# Nanobody mutations against an AsnC family protein

A tyrosine lies on one of the target's β-strands, two places before a proline, offering both an aromatic ring and a hydroxyl. The target was an AsnC family protein from Paracoccaceae, possibly a single domain of it, and the binder was a 122-residue nanobody.

Target sequence: MTTCVFVQIRCKPGTTYKVAEEIALREIHSELYSTSGEYDLLMKLYIPEGEDIGKFINEHLLDIDGIERSLTTLTFKAF

Starting nanobody: QVQLQESGGGLVQAGGSLRLSCAASGTILSFLLAGWYRQAPGKEREFVATIYSSGSTYYADSVKGRFTISRDNAKNTVYLQMNSLKPEDTAVYYCAVILRDGHGYHDDYDYWGQGTQVTVSS

Modelled complex:
């Protein structure tokens, strides 16, 4: 059983497309969208069973230049 | 519609090796991740290994260093190489996949195989 999470990503001005390109190259996300509001990108991904969610996201996102901050939302059940 | 079929199971002596295959059929498969799970009689299904389309792999502690998950994109097949087998590895092994373009708002896999029996004798 995997854990589905959503990550909202706020990017430095002018960097959103470059950040999105880098995320796409890493091929770990299920879906990725640009969004309006306080965040610039919304990413859906699945965390491997037994992995620390925070560690997984940090290892796969933190070295991308252009990310200012992120917000991870856990999911429990789809309807 | 996708169907998954496991193969390569069987009886092997402790210390031996087996290679399981999981072949996908139906719609051309573009998976985000694939996994192997196992279930021994009277026990809950447990995680064994996961591979992402990126090539990143993850393993349960009980199999690290002994099992290797891999994929052949041309054959649309996922493999589990099992080395240094122990009697506690005896179980039915299931493969499962999440498709990149699949219906992915559930925390379960999109498709599961029917399973293949692995029996390790002492």

Structures and outcomes alike came from computation, with no assay behind any of them. Each trial mutated the best design so far, called the template, and was compared with it. Numbering runs sequentially along each chain and follows no antibody scheme.

## 1. I98V

The mutation removed a methyl group from I98 in CDR3. The starting nanobody could not be placed reliably on the target, so the isoleucine had no known partners. For the I98V variant, the predicted strength of binding shrank. It too lacked a dependable pose, leaving no contacts to explain the drop.

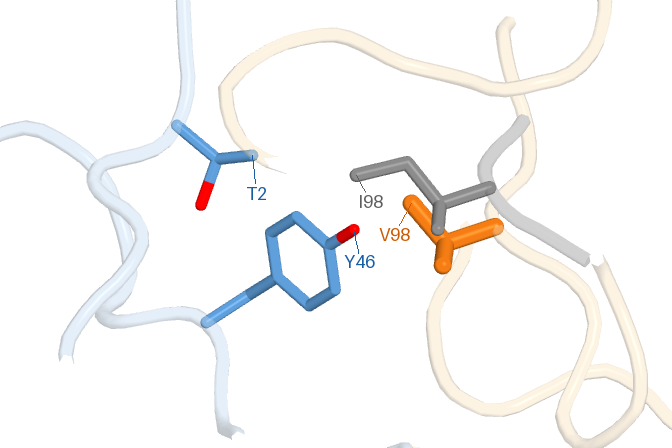
I98V near target T2 and Y46, with the old side chain in gray, the new one in orange and target residues in blue. Dashes in these pictures mark polar contacts in a single prediction; a bond that most other predictions lack is treated as absent in the text.

## 2. S56R

In CDR2, the small, polar S56, also without established contacts, became a long, positively charged arginine. With S56R, predicted binding suffered. The placement stayed uncertain, so neither size nor charge could be singled out as the cause.

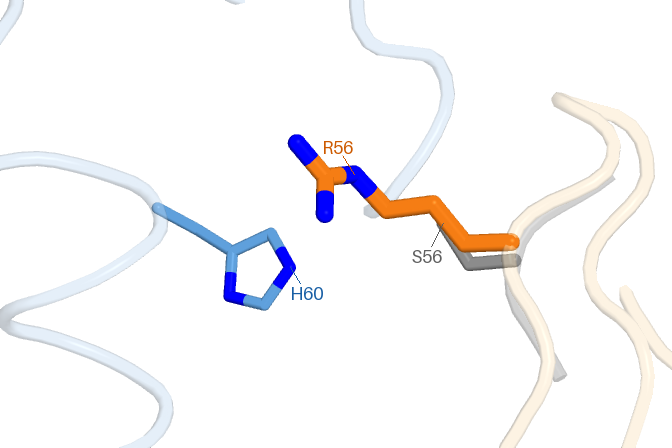
S56R near target H60.

## 3. Y58S

This CDR2 mutation kept a hydroxyl but removed the ring of Y58, whose partners were not yet known. Against the template, the variant's modelled binding was judged worse. No trustworthy pose emerged, though the loss of nonpolar surface may have mattered. The starting sequence remained the template.

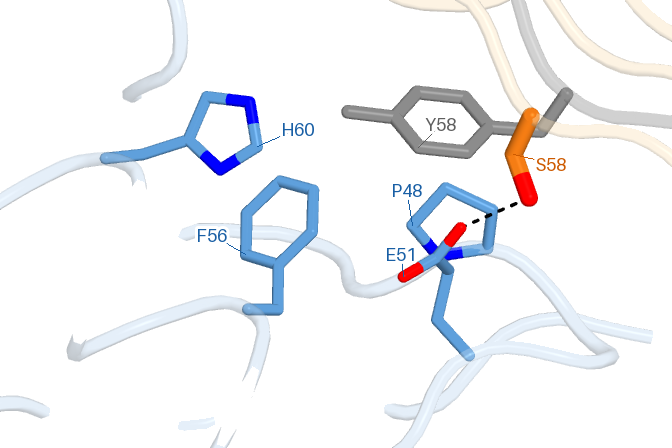
Y58S near target P48, E51, F56 and H60.

## 4. L32V/S56I

L32 in CDR1 was shortened to valine, and S56 in CDR2 became isoleucine. Neither had assignable contacts beforehand. Predicted binding after L32V/S56I was stronger, and the nanobody now took a defined position. V32 rested against target H29 and S30, while I56 met the helix residue H60. Both new side chains are nonpolar and β-branched, which may have suited close packing there, but their contributions could not be separated. This variant became the template.

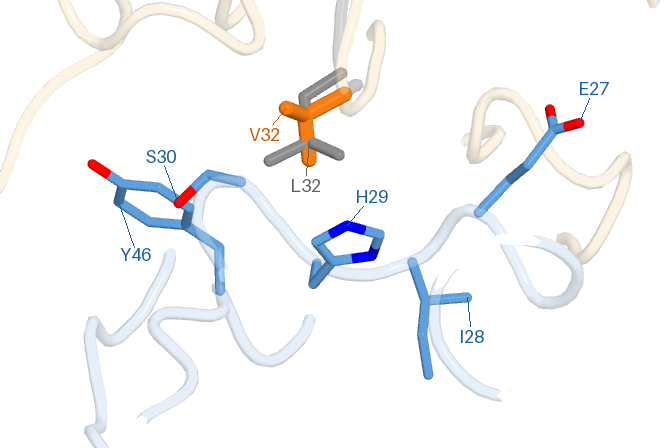
L32V near target E27, I28, H29, S30 and Y46.

## 5. R100L

R100 in CDR3 donated a hydrogen bond to the backbone of target H29, which a leucine side chain cannot do. The predicted binding call for R100L was unchanged. L100 lay against target S30 instead. Either the new packing offset the lost bond or that bond had contributed little. The template kept R100.

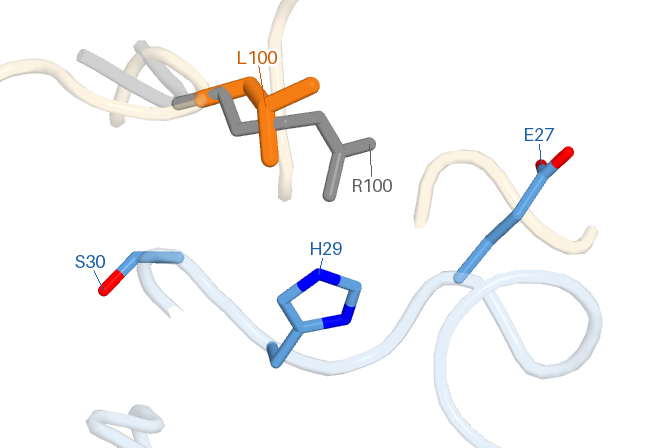
R100L near target E27, H29 and S30.

## 6. Y109R

Y109 in CDR3, which leaned on target T2, was exchanged for arginine. For this variant, the computed strength of binding persisted. R109 found no consistent partner, and the pose moved. Binder R100 and D108 formed hydrogen bonds with target S30, and binder T50 reached target P48. Meanwhile, binder V32 left target H29 and binder H106 left target A78. The gains and losses apparently balanced, and the mutation was not retained.

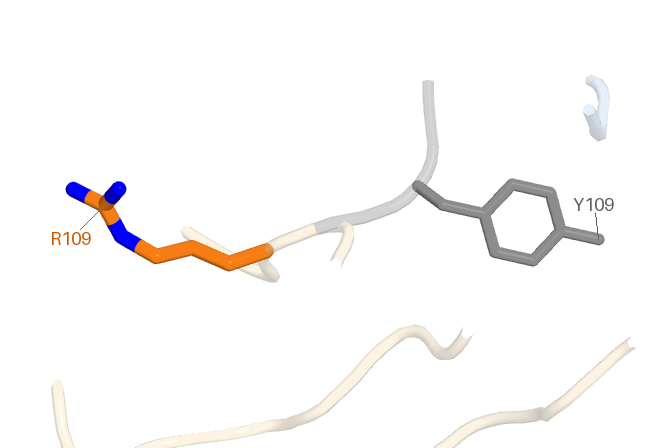
Y109R, with the old binder laid onto the new pose and no target residue close enough to draw.

## 7. S54V

S54 in CDR2 sat against E27 in a target loop, and valine made the position bulkier and nonpolar. With S54V, predicted binding was unaffected. V54 kept the contact, and binder R100 also came to lie against target E27. The serine hydroxyl therefore seemed dispensable, but the template stayed as it was.

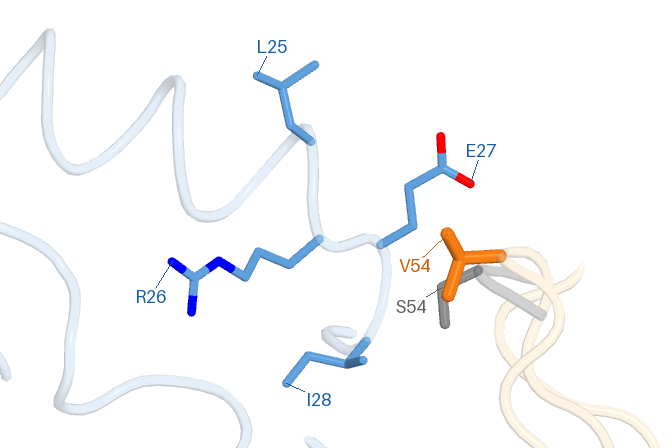
S54V near target L25, R26, E27 and I28.

## 8. H106G

H106 in CDR3 touched A78, near the target's C-terminus, and glycine removed its side chain entirely. Modelled binding was judged equivalent to the template's. G106 only grazed target C4, Y46 and A78, which suggested that the imidazole ring had been adding little. The mutation was not carried forward.

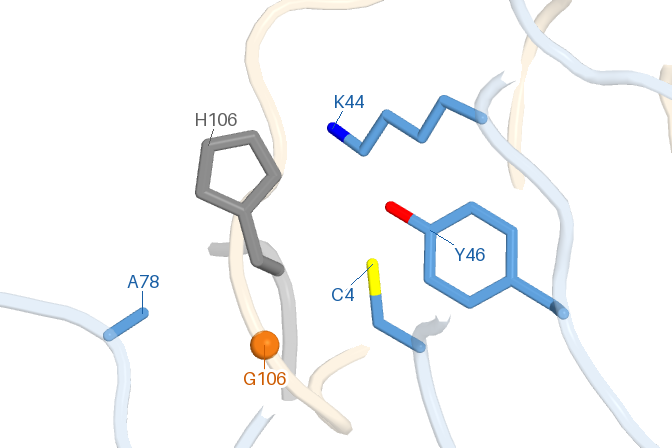
H106G near target C4, K44, Y46 and A78.

## 9. D107L

The acidic D107 in CDR3, which merely brushed target M1, became leucine. Predicted binding after D107L was about the same. L107 nestled among target C4, T75, K77 and A78. Binder R45 gained contact with target M1, and binder T50 with target P48. Binder H106 gave up target A78 but formed a backbone hydrogen bond to target Y46. The contacts did not explain why this extra packing brought no benefit, and the template kept D107.

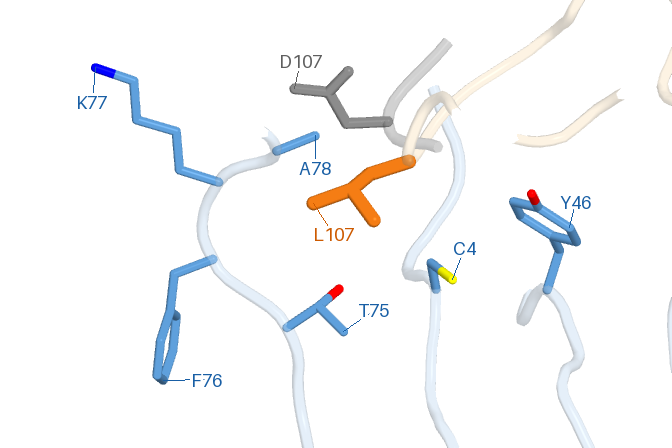
D107L near target C4, T75, K77 and A78.

## 10. L33I/R100Y

L33 in CDR1 lay against Y46, the tyrosine on the target strand, and binder R100 bonded to the backbone of target H29. They became isoleucine and tyrosine, respectively. The predicted binding call was weaker than for the template, and the pose became unreliable. Branching closer to the backbone may have spoiled the fit at 33, or a rigid ring may have been awkward at 100. Both mutations were dropped.

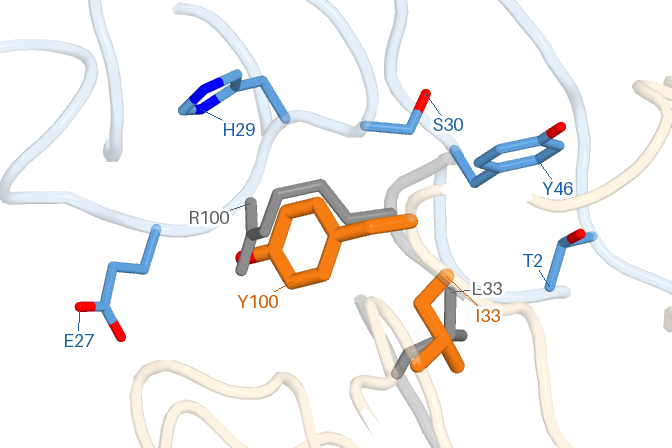
L33I/R100Y near target T2, E27, H29, S30 and Y46.

## 11. Y58K/R100T

Binder Y58 covered target P48, E51 and F56 and hydrogen-bonded to H60. It became lysine, while binder R100, the partner of target H29, became threonine. For this variant, the predicted strength of binding shrank sharply, and no dependable pose remained. A charge beside proline and phenylalanine was a plausible cause. However, leucine's acceptance at 100 did not guarantee threonine's, so either mutation could have contributed.

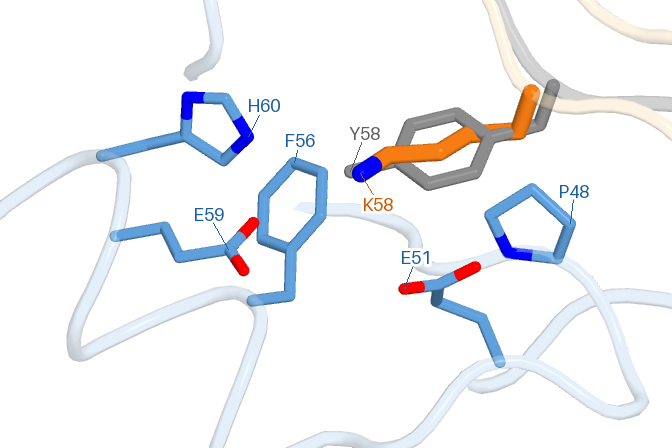
Y58K near target P48, E51, F56, E59 and H60.

## 12. S54Y/I98T

Binder S54, next to target E27, grew into tyrosine, and binder I98, which rested on target Y46, became threonine. With this pair, predicted binding suffered badly, and the nanobody could no longer be placed with confidence. The large ring may have crowded the target loop, or the threonine hydroxyl may have disrupted nonpolar packing on target Y46. The trial could not distinguish these possibilities.

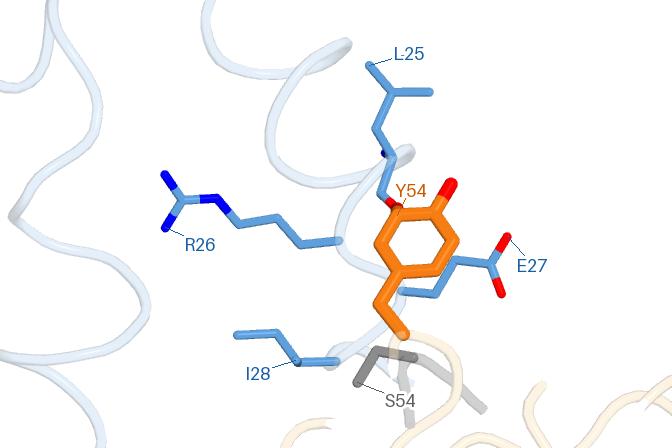
S54Y near target L25, R26, E27 and I28.

## 13. L33G/H106F

Binder L33, in contact with target Y46, lost its side chain, and binder H106, beside target A78, became phenylalanine. Modelled binding was judged far worse than the template's, with no settled pose. Glycine probably left a gap against the target tyrosine and loosened CDR1. Both variants altered at 33 had now fared worse, although each carried a second mutation that could have been responsible.

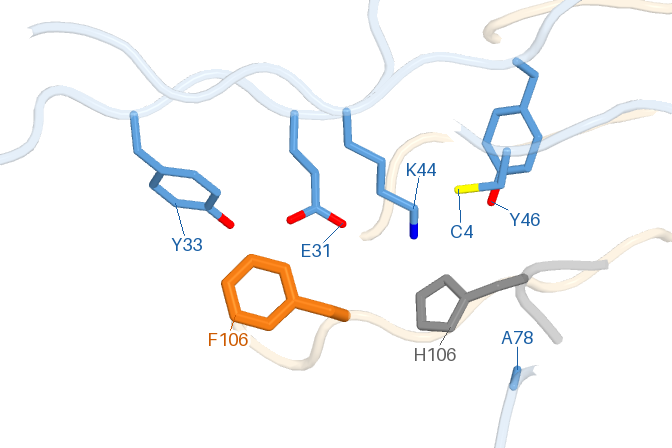
H106F near target C4, K44, Y46 and A78, with the variant laid onto the earlier design's pose.

## 14. Y52D/Y58F

Y52 in CDR2 contacted target I28, P48 and F56 and hydrogen-bonded to the backbone of target Y46. It became aspartate, while binder Y58 lost the hydroxyl that could bond to target H60. Predicted binding after Y52D/Y58F was much weaker, and the pose was lost. Putting a short, charged side chain among nonpolar residues looked the likelier cause, though neither mutation was tested alone.

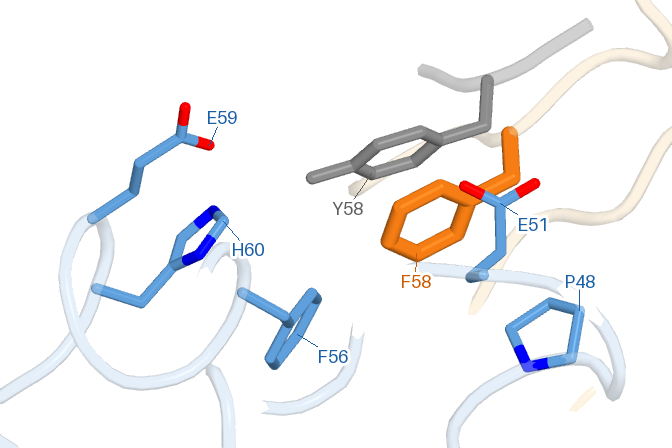
Y58F near target P48, E51, F56, E59 and H60.

## 15. Y58W/Y109N

Binder Y58, spanning target P48, E51, F56 and H60, was enlarged to tryptophan. Binder Y109, against target T2, became asparagine. The predicted binding call was weaker, and the placement was again uncertain. Since position 109 had tolerated arginine, the bulky indole at 58 was the more natural suspect, but an effect of asparagine could not be excluded. The template was still L32V/S56I.

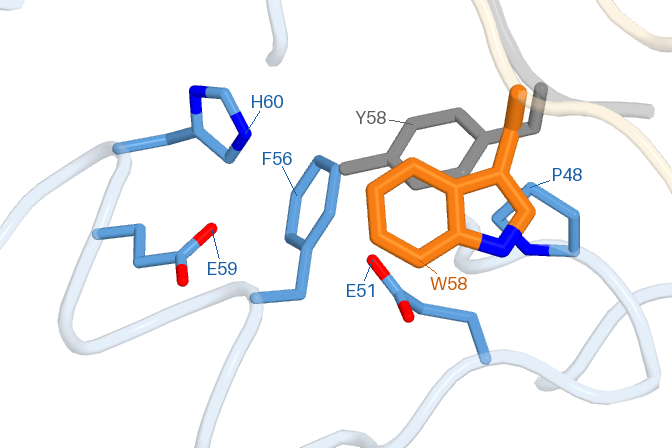
Y58W near target P48, E51, F56, E59 and H60.

## 16. Y58L

Leucine replaced binder Y58, giving up both the ring that lay on target P48, E51 and F56 and the hydrogen bond to H60. For the Y58L variant, the predicted strength of binding grew. L58 kept the same packing partners. Binder F47 moved from target E49 to P48, which binder T50 also reached as binder Y52 withdrew from it. Binder H106 gained a backbone hydrogen bond to target Y46.

A compact nonpolar side chain may have let its neighbours settle around the proline. That reading also fitted the poorer results with serine, lysine and the other aromatics, although only serine had been tested alone. Y58L joined the template.

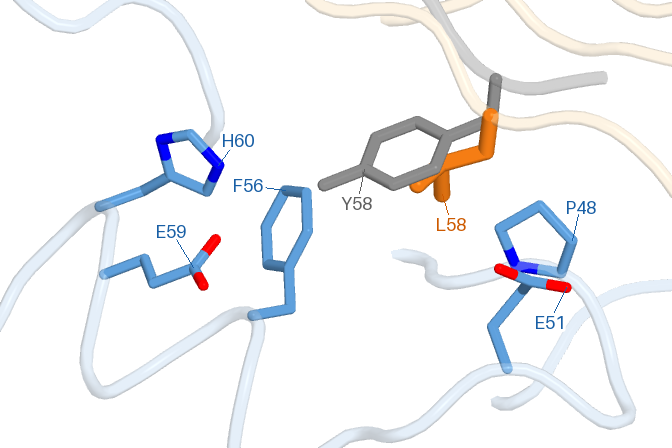
Y58L near target P48, E51, F56, E59 and H60.

## 17. I98V

The mutation from trial 1 was repeated in the current template, where binder I98 lay against target Y46. This time, predicted binding was unaffected. V98 preserved the contact, though binder D107 lost a backbone hydrogen bond to target T2. The different outcome suggested that the methyl group's value depended on the rest of the sequence. The template kept I98.

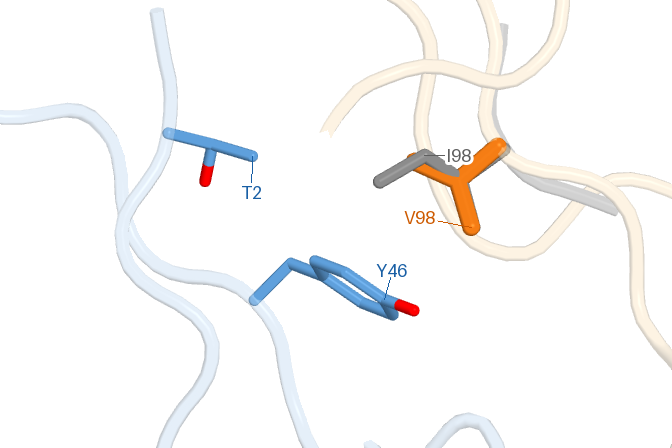
I98V near target T2 and Y46.

## 18. S54G

Binder S54, still against target E27, was reduced to glycine. Modelled binding was judged far better than the template's. G54 formed a backbone-to-backbone hydrogen bond with target E27, and binder Y52 gained contact with target I28, while binder L58 released target E51. Glycine's small size and flexibility probably let CDR2 approach the target loop more closely. This agreed with valine offering no gain and tyrosine appearing in a much poorer variant. S54G was retained.

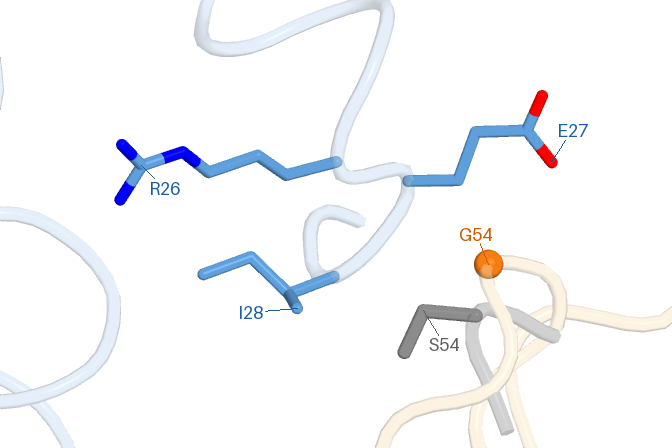
S54G near target R26, E27 and I28.

## The final design and what the predictions favor

The best design was L32V/S54G/S56I/Y58L. Its predicted binding was far better than that of the start, with moderate confidence in the modelled interface.

Final nanobody: QVQLQESGGGLVQAGGSLRLSCAASGTILSFVLAGWYRQAPGKEREFVATIYSGGITLYADSVKGRFTISRDNAKNTVYLQMNSLKPEDTAVYYCAVILRDGHGYHDDYDYWGQGTQVTVSS

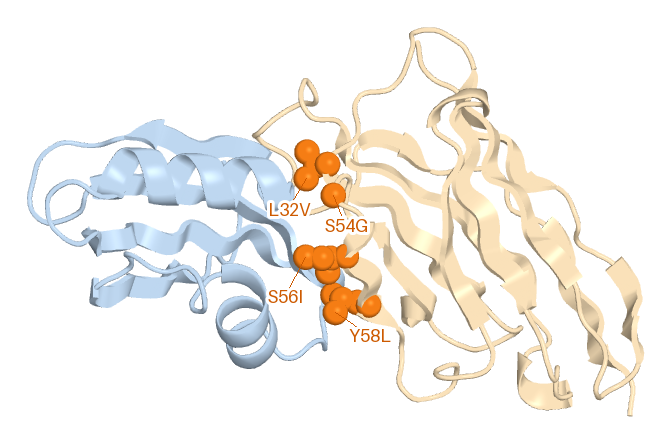
The final complex, with the target in pale blue, the binder in pale orange and side chains differing from the start as orange spheres.

The predictions favored a CDR2 that fitted closely to the target. Glycine at 54 bonded to the backbone of target E27, beside further hydrogen bonds to that residue from binder S53. Medium-sized nonpolar side chains suited 56, against target I28 and H60, and 58, against target P48 and F56. Binder F47 and T50 also enclosed that proline. Tyrosine at 52 supplied both a ring for target I28 and F56 and a hydrogen bond to the backbone of target Y46.

Target Y46 itself was met by aliphatic residues, leucine at 33 and isoleucine or valine at 98. Binder V32 and R100 engaged target S30 and H29, respectively, while binder Y37, R45, Y109 and W112 gathered around target M1. Positions 100, 106, 107 and 109 each accepted a single substitution without predicted gain.

The predictions argued against serine at 58 and arginine at 56, both tested in the starting sequence. Less firmly, because the evidence came from paired mutations, they discouraged replacing L33, a charge at 52 or 58, a large ring at 54 or 58, and a polar residue at 98.